Researcher: The target is the HMA domain of Bacillus cereus mercuric reductase: KKYRLNVEGMTCTGCEEHIAVALENAGAKGIEVDFRRGEALFELPYDVDIDIAKTAITDAQYQPG

The starting design is an 88-residue minibinder: SLEAEFESFRRTLEKILKEEPSEKAREIVEQAIIDAQHMIAHIRSAVIAKNAANGGALSEAEVMAEIESLARKGMRLMIRRAERRIAQ

Folding the sequences together gives this model.
């Protein structure tokens, strides 16, 4: 299942990579993060709750929407 | 060590550039190296902050291991992205 989340707190391209790692660890695929638009695009297996991805982003010290 | 992981990452990117040199490839590799430094700084800060919020449950060695693990994974992703962009 494909998702688009708003993500606050990104200030540079290094933030994009940090969030990508956090999302990959949560099981996401096809990850694209854009700090200028403040959004992350990714796919999760149907049996993985979006809240898993949101928690991963919060743990990385960013704010998912 | 985190320094060793970063140096391995840098050498891998330089090898990729050497095999397919172009101005595009140079720009992609140079930006990836900069992005990795910033990513590592953010990972370090986040892991330290999370451990403090959890009452310092992790030892100093465990904190460093977590930082290295996340950084290694991030740098692997960056290499794959760099390879794709250079091939396009």
């Amino acid at each position: 299942k494909k998702y688009r989340l708003n993500v606050e707190g990104m200030t540079c391209t290094g933030c994009e990579e940090h969030i990508a790692v956090a999302l990959e660890n949560a099981g996401a695929k096809g990850i694209e993060v854009d700090f200028r638009r403040g959004e992350a695009l990714f796919e999760l297996p149907y049996d993985v709750d979006i809240d898993i991805a949101k928690t991963a982003i919060t743990d990385a010290q960013y704010q998912p929407g | 060590s985190l320094e060793a992981e970063f140096e391995s990452f840098r050498r891998t990117l330089e090898k990729i550039l050497k095999e397919e040199p172009s101005e595009k490839a140079r720009e992609i590799v140079e930006q990836a190296i900069i992005d990795a430094q910033h990513m590592i700084a953010h990972i370090r800060s986040a892991v330290i902050a999370k451990n403090a919020a959890n009452g310092g449950a992790l030892s100093e060695a465990e904190v460093m291991a977590e930082i290295e693990s996340l950084a290694r994974k991030g740098m692997r992703l960056m290499i794959r992205r760099a390879e794709r962009r250079i091939a396009q």

Where do they meet?

Modeller: Binder helices 2 and 3 cover a mostly helical site, spanning target Cys12 to Asn25 and Asp59 to Tyr62. All structures and binding effects here are computed, not measured.

Researcher: The first round is I43F, on helix 2, where isoleucine rests against target His18. What happens?

Modeller: It is predicted to weaken binding. The variant has no reliable placement; perhaps the ring is too bulky beside that histidine.

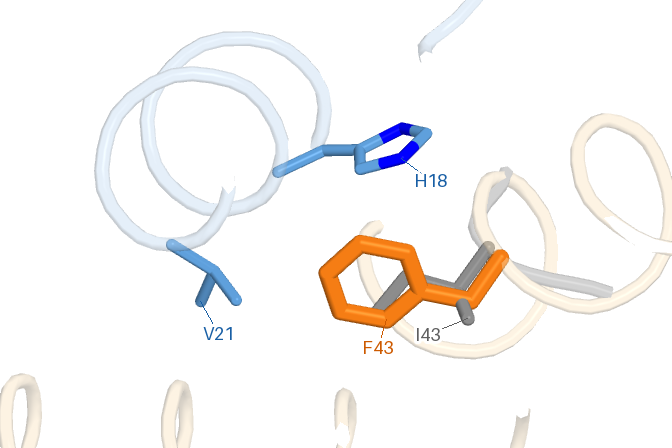
I43F overlaid on the earlier pose, with the old side chain gray, the new one orange and target His18 and Val21 blue. These views use one predicted model apiece and draw its polar contacts as dashes; the text goes by what most predictions agree on, which may be fewer bonds.

Researcher: On helix 3, Met78 touches target Glu17. What about M78E?

Modeller: The predicted effect is negative. The pose is uncertain, but the two glutamates would probably repel each other.

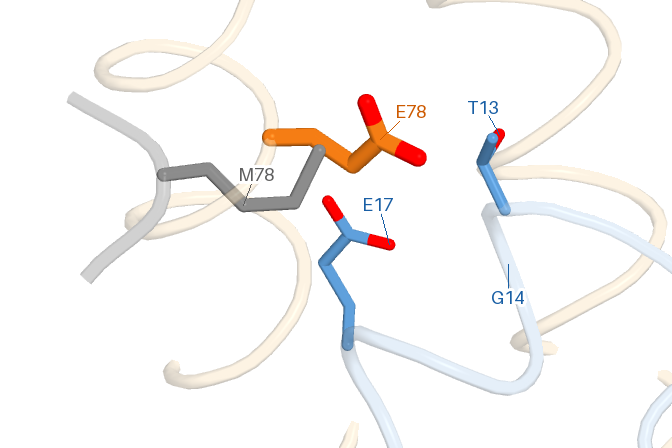
M78E with target Thr13, Gly14 and Glu17.

Researcher: And M39Q? That helix 2 methionine lies against target Gly14, Glu17 and His18.

Modeller: It is predicted to impair binding. No dependable pose emerges, though a polar amide may suit this snug patch poorly.

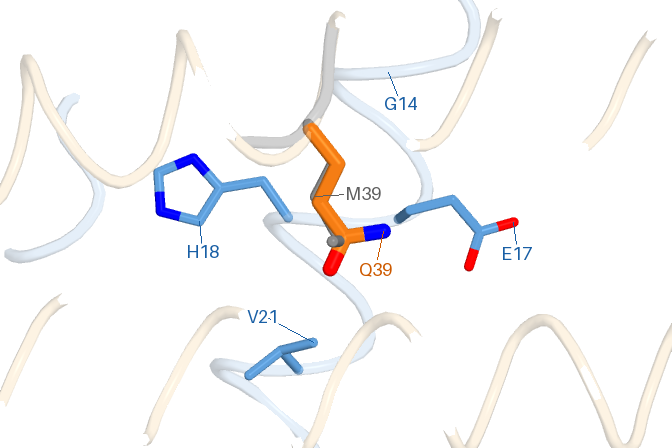
M39Q overlaid on the earlier pose, with target Gly14, Glu17, His18 and Val21.

Researcher: Further along helix 2, Lys50 forms a salt bridge with target Asp59. What does K50I do?

Modeller: It is predicted to destabilize the complex. The geometry is unresolved, but losing the charge pair is a likely cause.

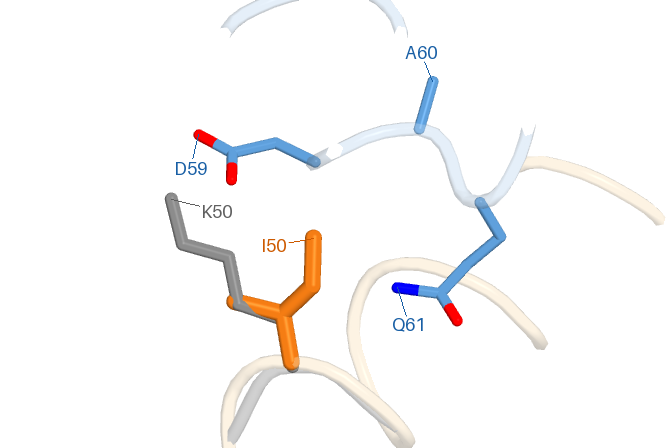
K50I overlaid on the earlier pose, with target Asp59, Ala60 and Gln61.

Researcher: Asp35, also on helix 2, hydrogen-bonds to target Thr13. How does D35Q fare?

Modeller: Predicted binding is about the same, so the starting design remains the baseline. The pose shifts: glutamine meets target Gly14 and Glu17, and binder His42 and Lys50 hydrogen-bond to target Gln61. Binder Met39 and Ala46 lose some packing, so gains and losses may cancel.

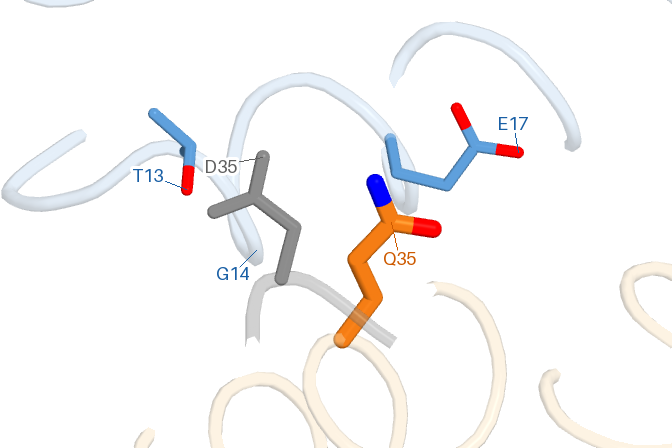
D35Q with target Thr13, Gly14 and Glu17.

Researcher: What about H42M? This helix 2 histidine contacts target Cys12, Gly14, Cys15 and His18.

Modeller: It is predicted to improve binding and joins the baseline. Methionine keeps only Cys15 and His18 of those partners, and binder Leu77 leaves target Ala20. The contacts don't explain the gain, though a nonpolar chain may be easier to bury.

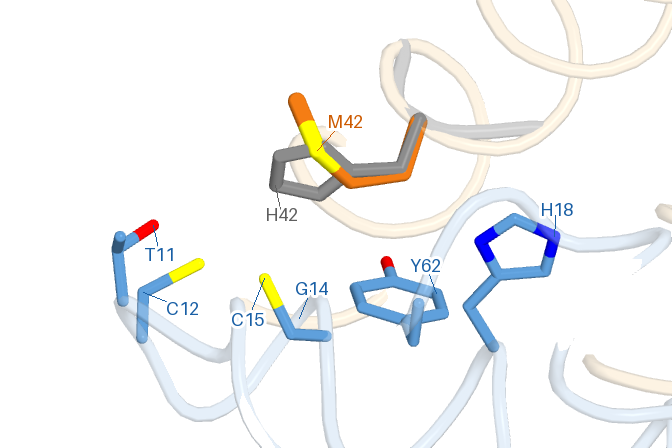
H42M with target Cys12, Gly14, Cys15, His18 and Tyr62.

Researcher: Binder Asp35 still bonds to target Thr13 and now sits near the like-charged Glu17. And D35N?

Modeller: The predicted effect is negative. Removing the charge might have eased repulsion, and without a trustworthy pose the result stays unexplained.

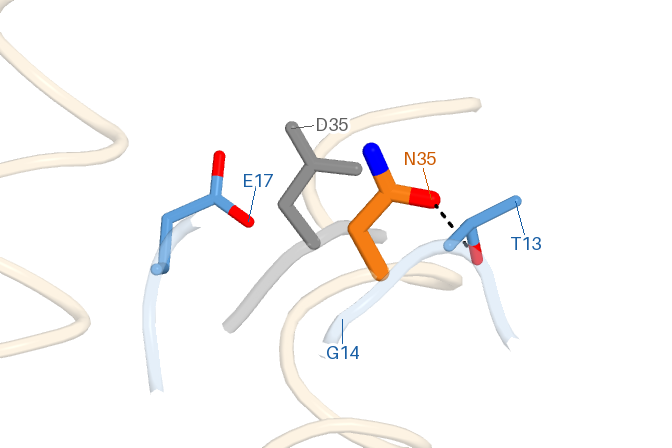
D35N with target Thr13, Gly14 and Glu17.

Researcher: On helix 3, Leu70 now just grazes target Val21 and Asn25. What does L70M do?

Modeller: It is predicted to strengthen binding greatly and is carried forward. Methionine settles against Val21. Binder Ser45 gains a hydrogen bond to target Gln61 and binder Arg81 a salt bridge to target Glu16, while binder Met42 leaves target Cys15. The flexible, unbranched chain may let both helices seat better.

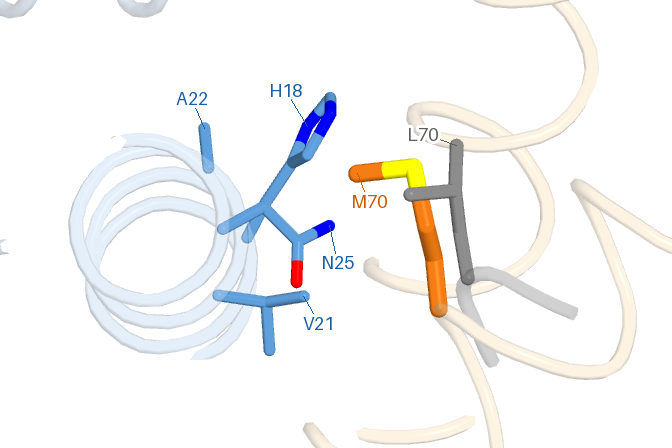
L70M with target His18, Val21, Ala22 and Asn25.

Researcher: Ala49 on helix 2 brushes target Gln61. How about A49K?

Modeller: The predicted effect is neutral, so alanine stays. Lysine leans on Gln61, but binder Ser45 loses its bond there, possibly an even trade.

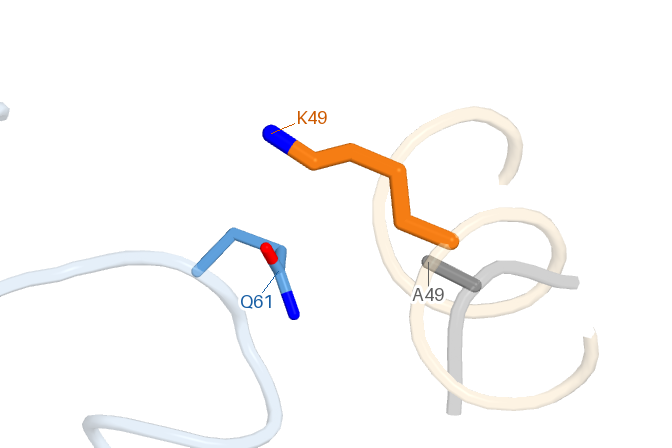
A49K with target Gln61.

Researcher: And M70Y, replacing the methionine against target Val21?

Modeller: It is predicted to destabilize the complex severely. Tyrosine reaches target His18, Val21 and Ala22, but touching more need not mean fitting better. Its rigid ring may crowd the helices.

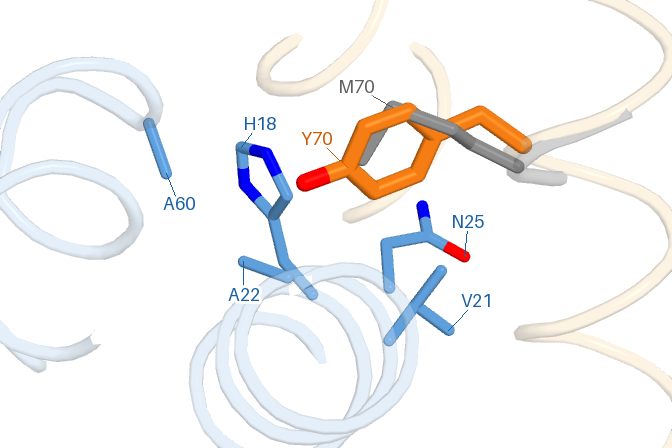
M70Y with target His18, Val21, Ala22, Asn25 and Ala60.

Researcher: What of M39T, where methionine spans target Gly14, Glu17 and His18?

Modeller: Binding is predicted to weaken sharply. No clear pose results; threonine is probably too short and polar to cover that surface.

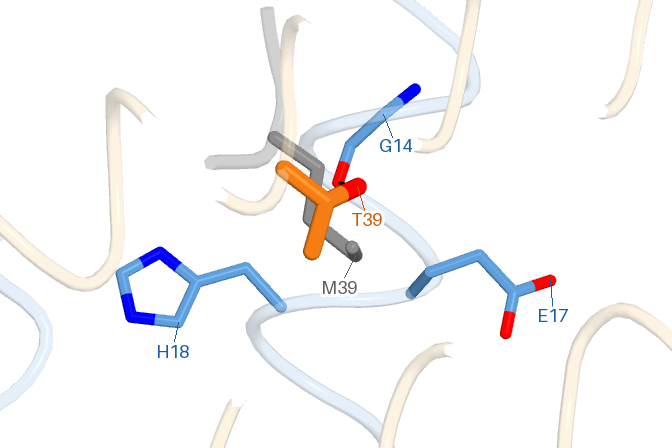
M39T with target Gly14, Glu17 and His18.

Researcher: This round repeats D35N on the present baseline, with aspartate bonded to target Thr13. What happens here?

Modeller: Again it is predicted to impair binding. Asparagine keeps the hydrogen bond, while target Glu17 trades contact with binder Met39 for binder Leu77. That rearrangement may matter. Charge alone seems an incomplete explanation, since neutral glutamine is tolerated in the starting design.

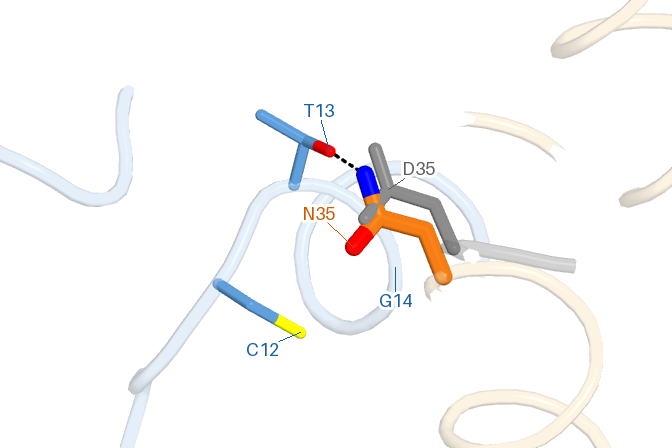
D35N with target Cys12, Thr13 and Gly14.

Researcher: And I43Q, at the isoleucine touching target His18?

Modeller: The predicted effect is strongly negative, with no settled pose. Taken with phenylalanine, this suggests a need for a compact, nonpolar side chain.

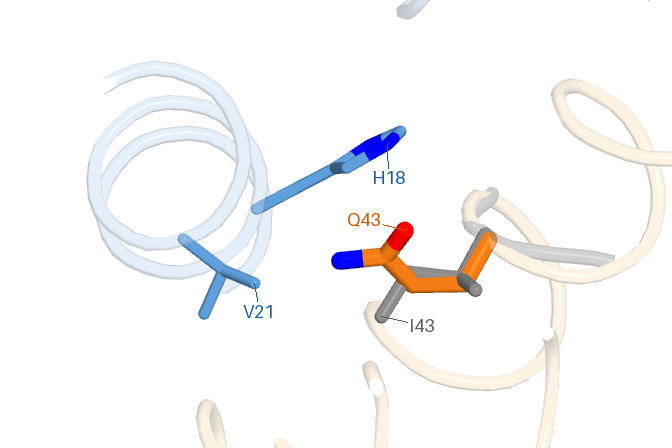
I43Q overlaid on the earlier pose, with target His18 and Val21.

Researcher: What does M70R do, in place of the methionine on target Val21?

Modeller: It is predicted to impair binding greatly. Its placement is uncertain, but burying a charge against valine would probably be costly.

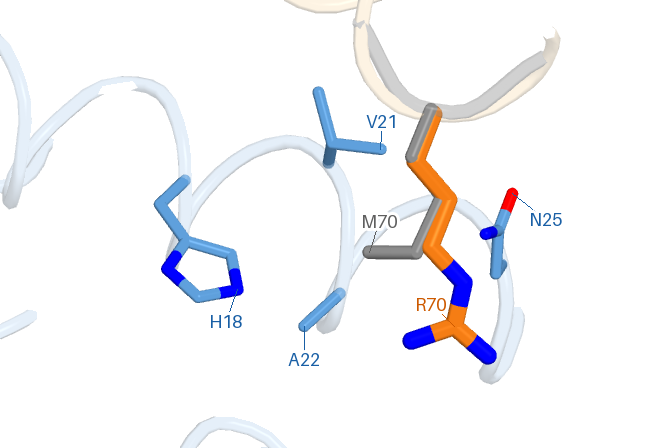
M70R overlaid on the earlier pose, with target His18, Val21, Ala22 and Asn25.

Researcher: How about A49S, where alanine skims target Gln61?

Modeller: Predicted binding hardly moves, and the baseline stands. Serine makes the same faint contact, suggesting a tolerant edge position.

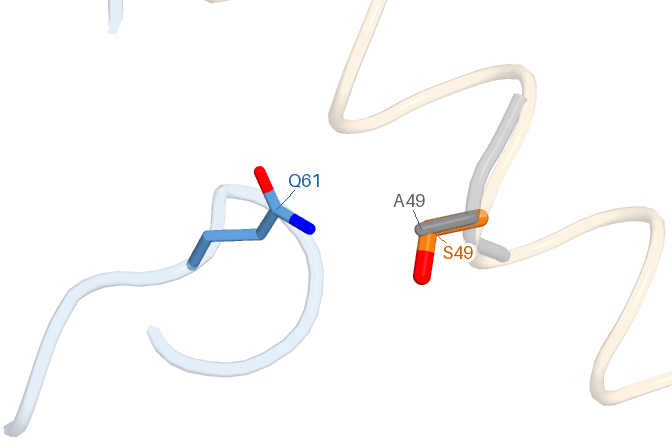
A49S with target Gln61.

Researcher: And K50A, at the lysine paired with target Asp59?

Modeller: It is predicted to weaken binding markedly. Alanine scarcely reaches target Asp59 or Gln61, and both the salt bridge and binder Ser45's hydrogen bond disappear. As with isoleucine, the missing charge is a likely cause.

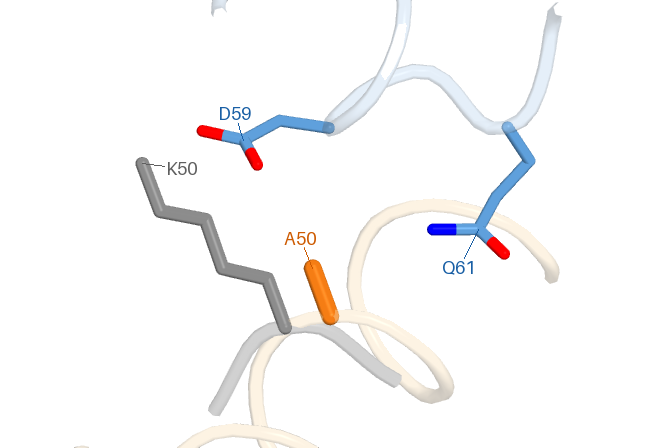
K50A with target Asp59 and Gln61.

Researcher: Binder Met42 now rests on target Tyr62. What about M42L?

Modeller: Predicted stability is essentially unchanged, so methionine stays. Leucine meets target Cys15 and His18, and binder Leu77 gains target Glu24. However, binder His38, Met39 and Ser45 lose contacts, and binder Asp35 nears target Glu17. These shifts may offset one another.

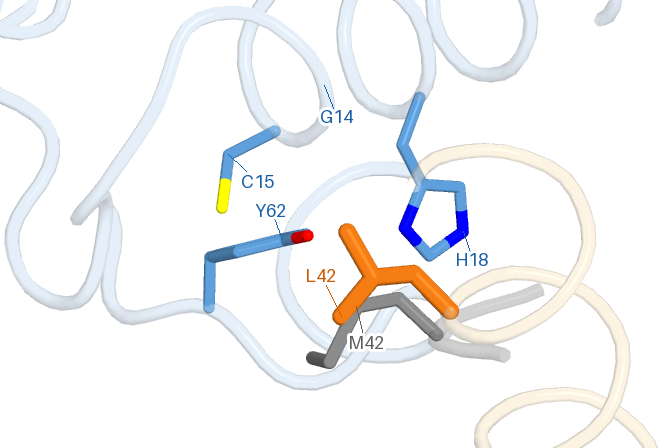
M42L with target Gly14, Cys15, His18 and Tyr62.

Researcher: On helix 3, Arg81 forms a salt bridge with target Glu16. How does R81K fare?

Modeller: It is predicted to stabilize the complex and enters the baseline. Lysine pairs with both target Glu16 and Glu17, and binder Leu77 also meets Glu17. The charge is the same, so the smaller tip probably sits better between the acids.

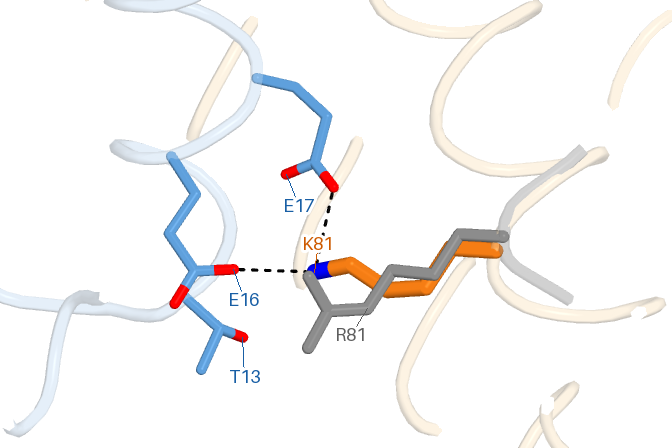
R81K with target Thr13, Glu16 and Glu17.

Researcher: Ile34 on helix 2 has no persistent target contact. What does I34R do?

Modeller: The predicted effect is neutral, and the change is not kept. Arginine finds no lasting partner either, presumably because it lies outside the interface.

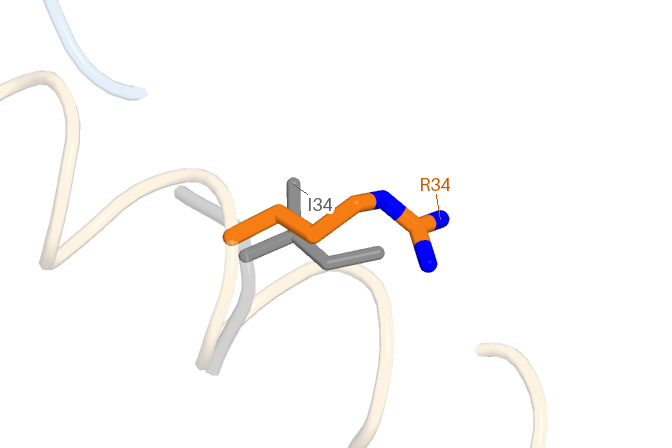
I34R, with no target residue near enough to draw.

Researcher: Which design is best overall?

Modeller: H42M+L70M+R81K, which is predicted to bind far better than the start: SLEAEFESFRRTLEKILKEEPSEKAREIVEQAIIDAQHMIAMIRSAVIAKNAANGGALSEAEVMAEIESMARKGMRLMIRKAERRIAQ

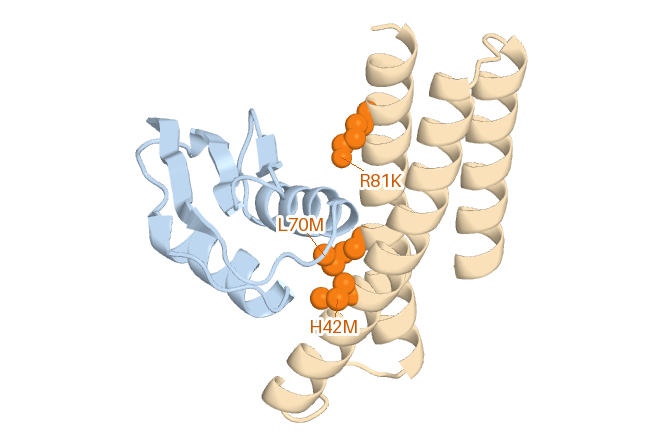
The final complex, with the target pale blue, the binder pale orange and the changed side chains as orange spheres.

Researcher: What does this target want from a binder?

Modeller: The predictions favor a nonpolar center of well-fitted side chains. That means binder Met39 across target Gly14, Glu17 and His18, binder Ile43 on His18, and methionine or leucine at binder position 42. Flexible binder Met70, against target Val21, gives the largest predicted gain.

Around that center, they favor lysines facing acids: binder Lys50 with target Asp59, and binder Lys81 with target Glu16 and Glu17. Binder Asp35, Ser45 and Lys73 add modelled hydrogen bonds to target Thr13, Gln61 and Asn25 respectively, though no change tests Ser45 or Lys73.

In the binder, the predictions argue against aromatic rings at 43 and 70, polar or charged replacements at 39, 43 and 70, an acid at 78, asparagine at 35, and giving up the lysine at 50. Positions 34 and 49 appear tolerant, with little to gain from the changes tried.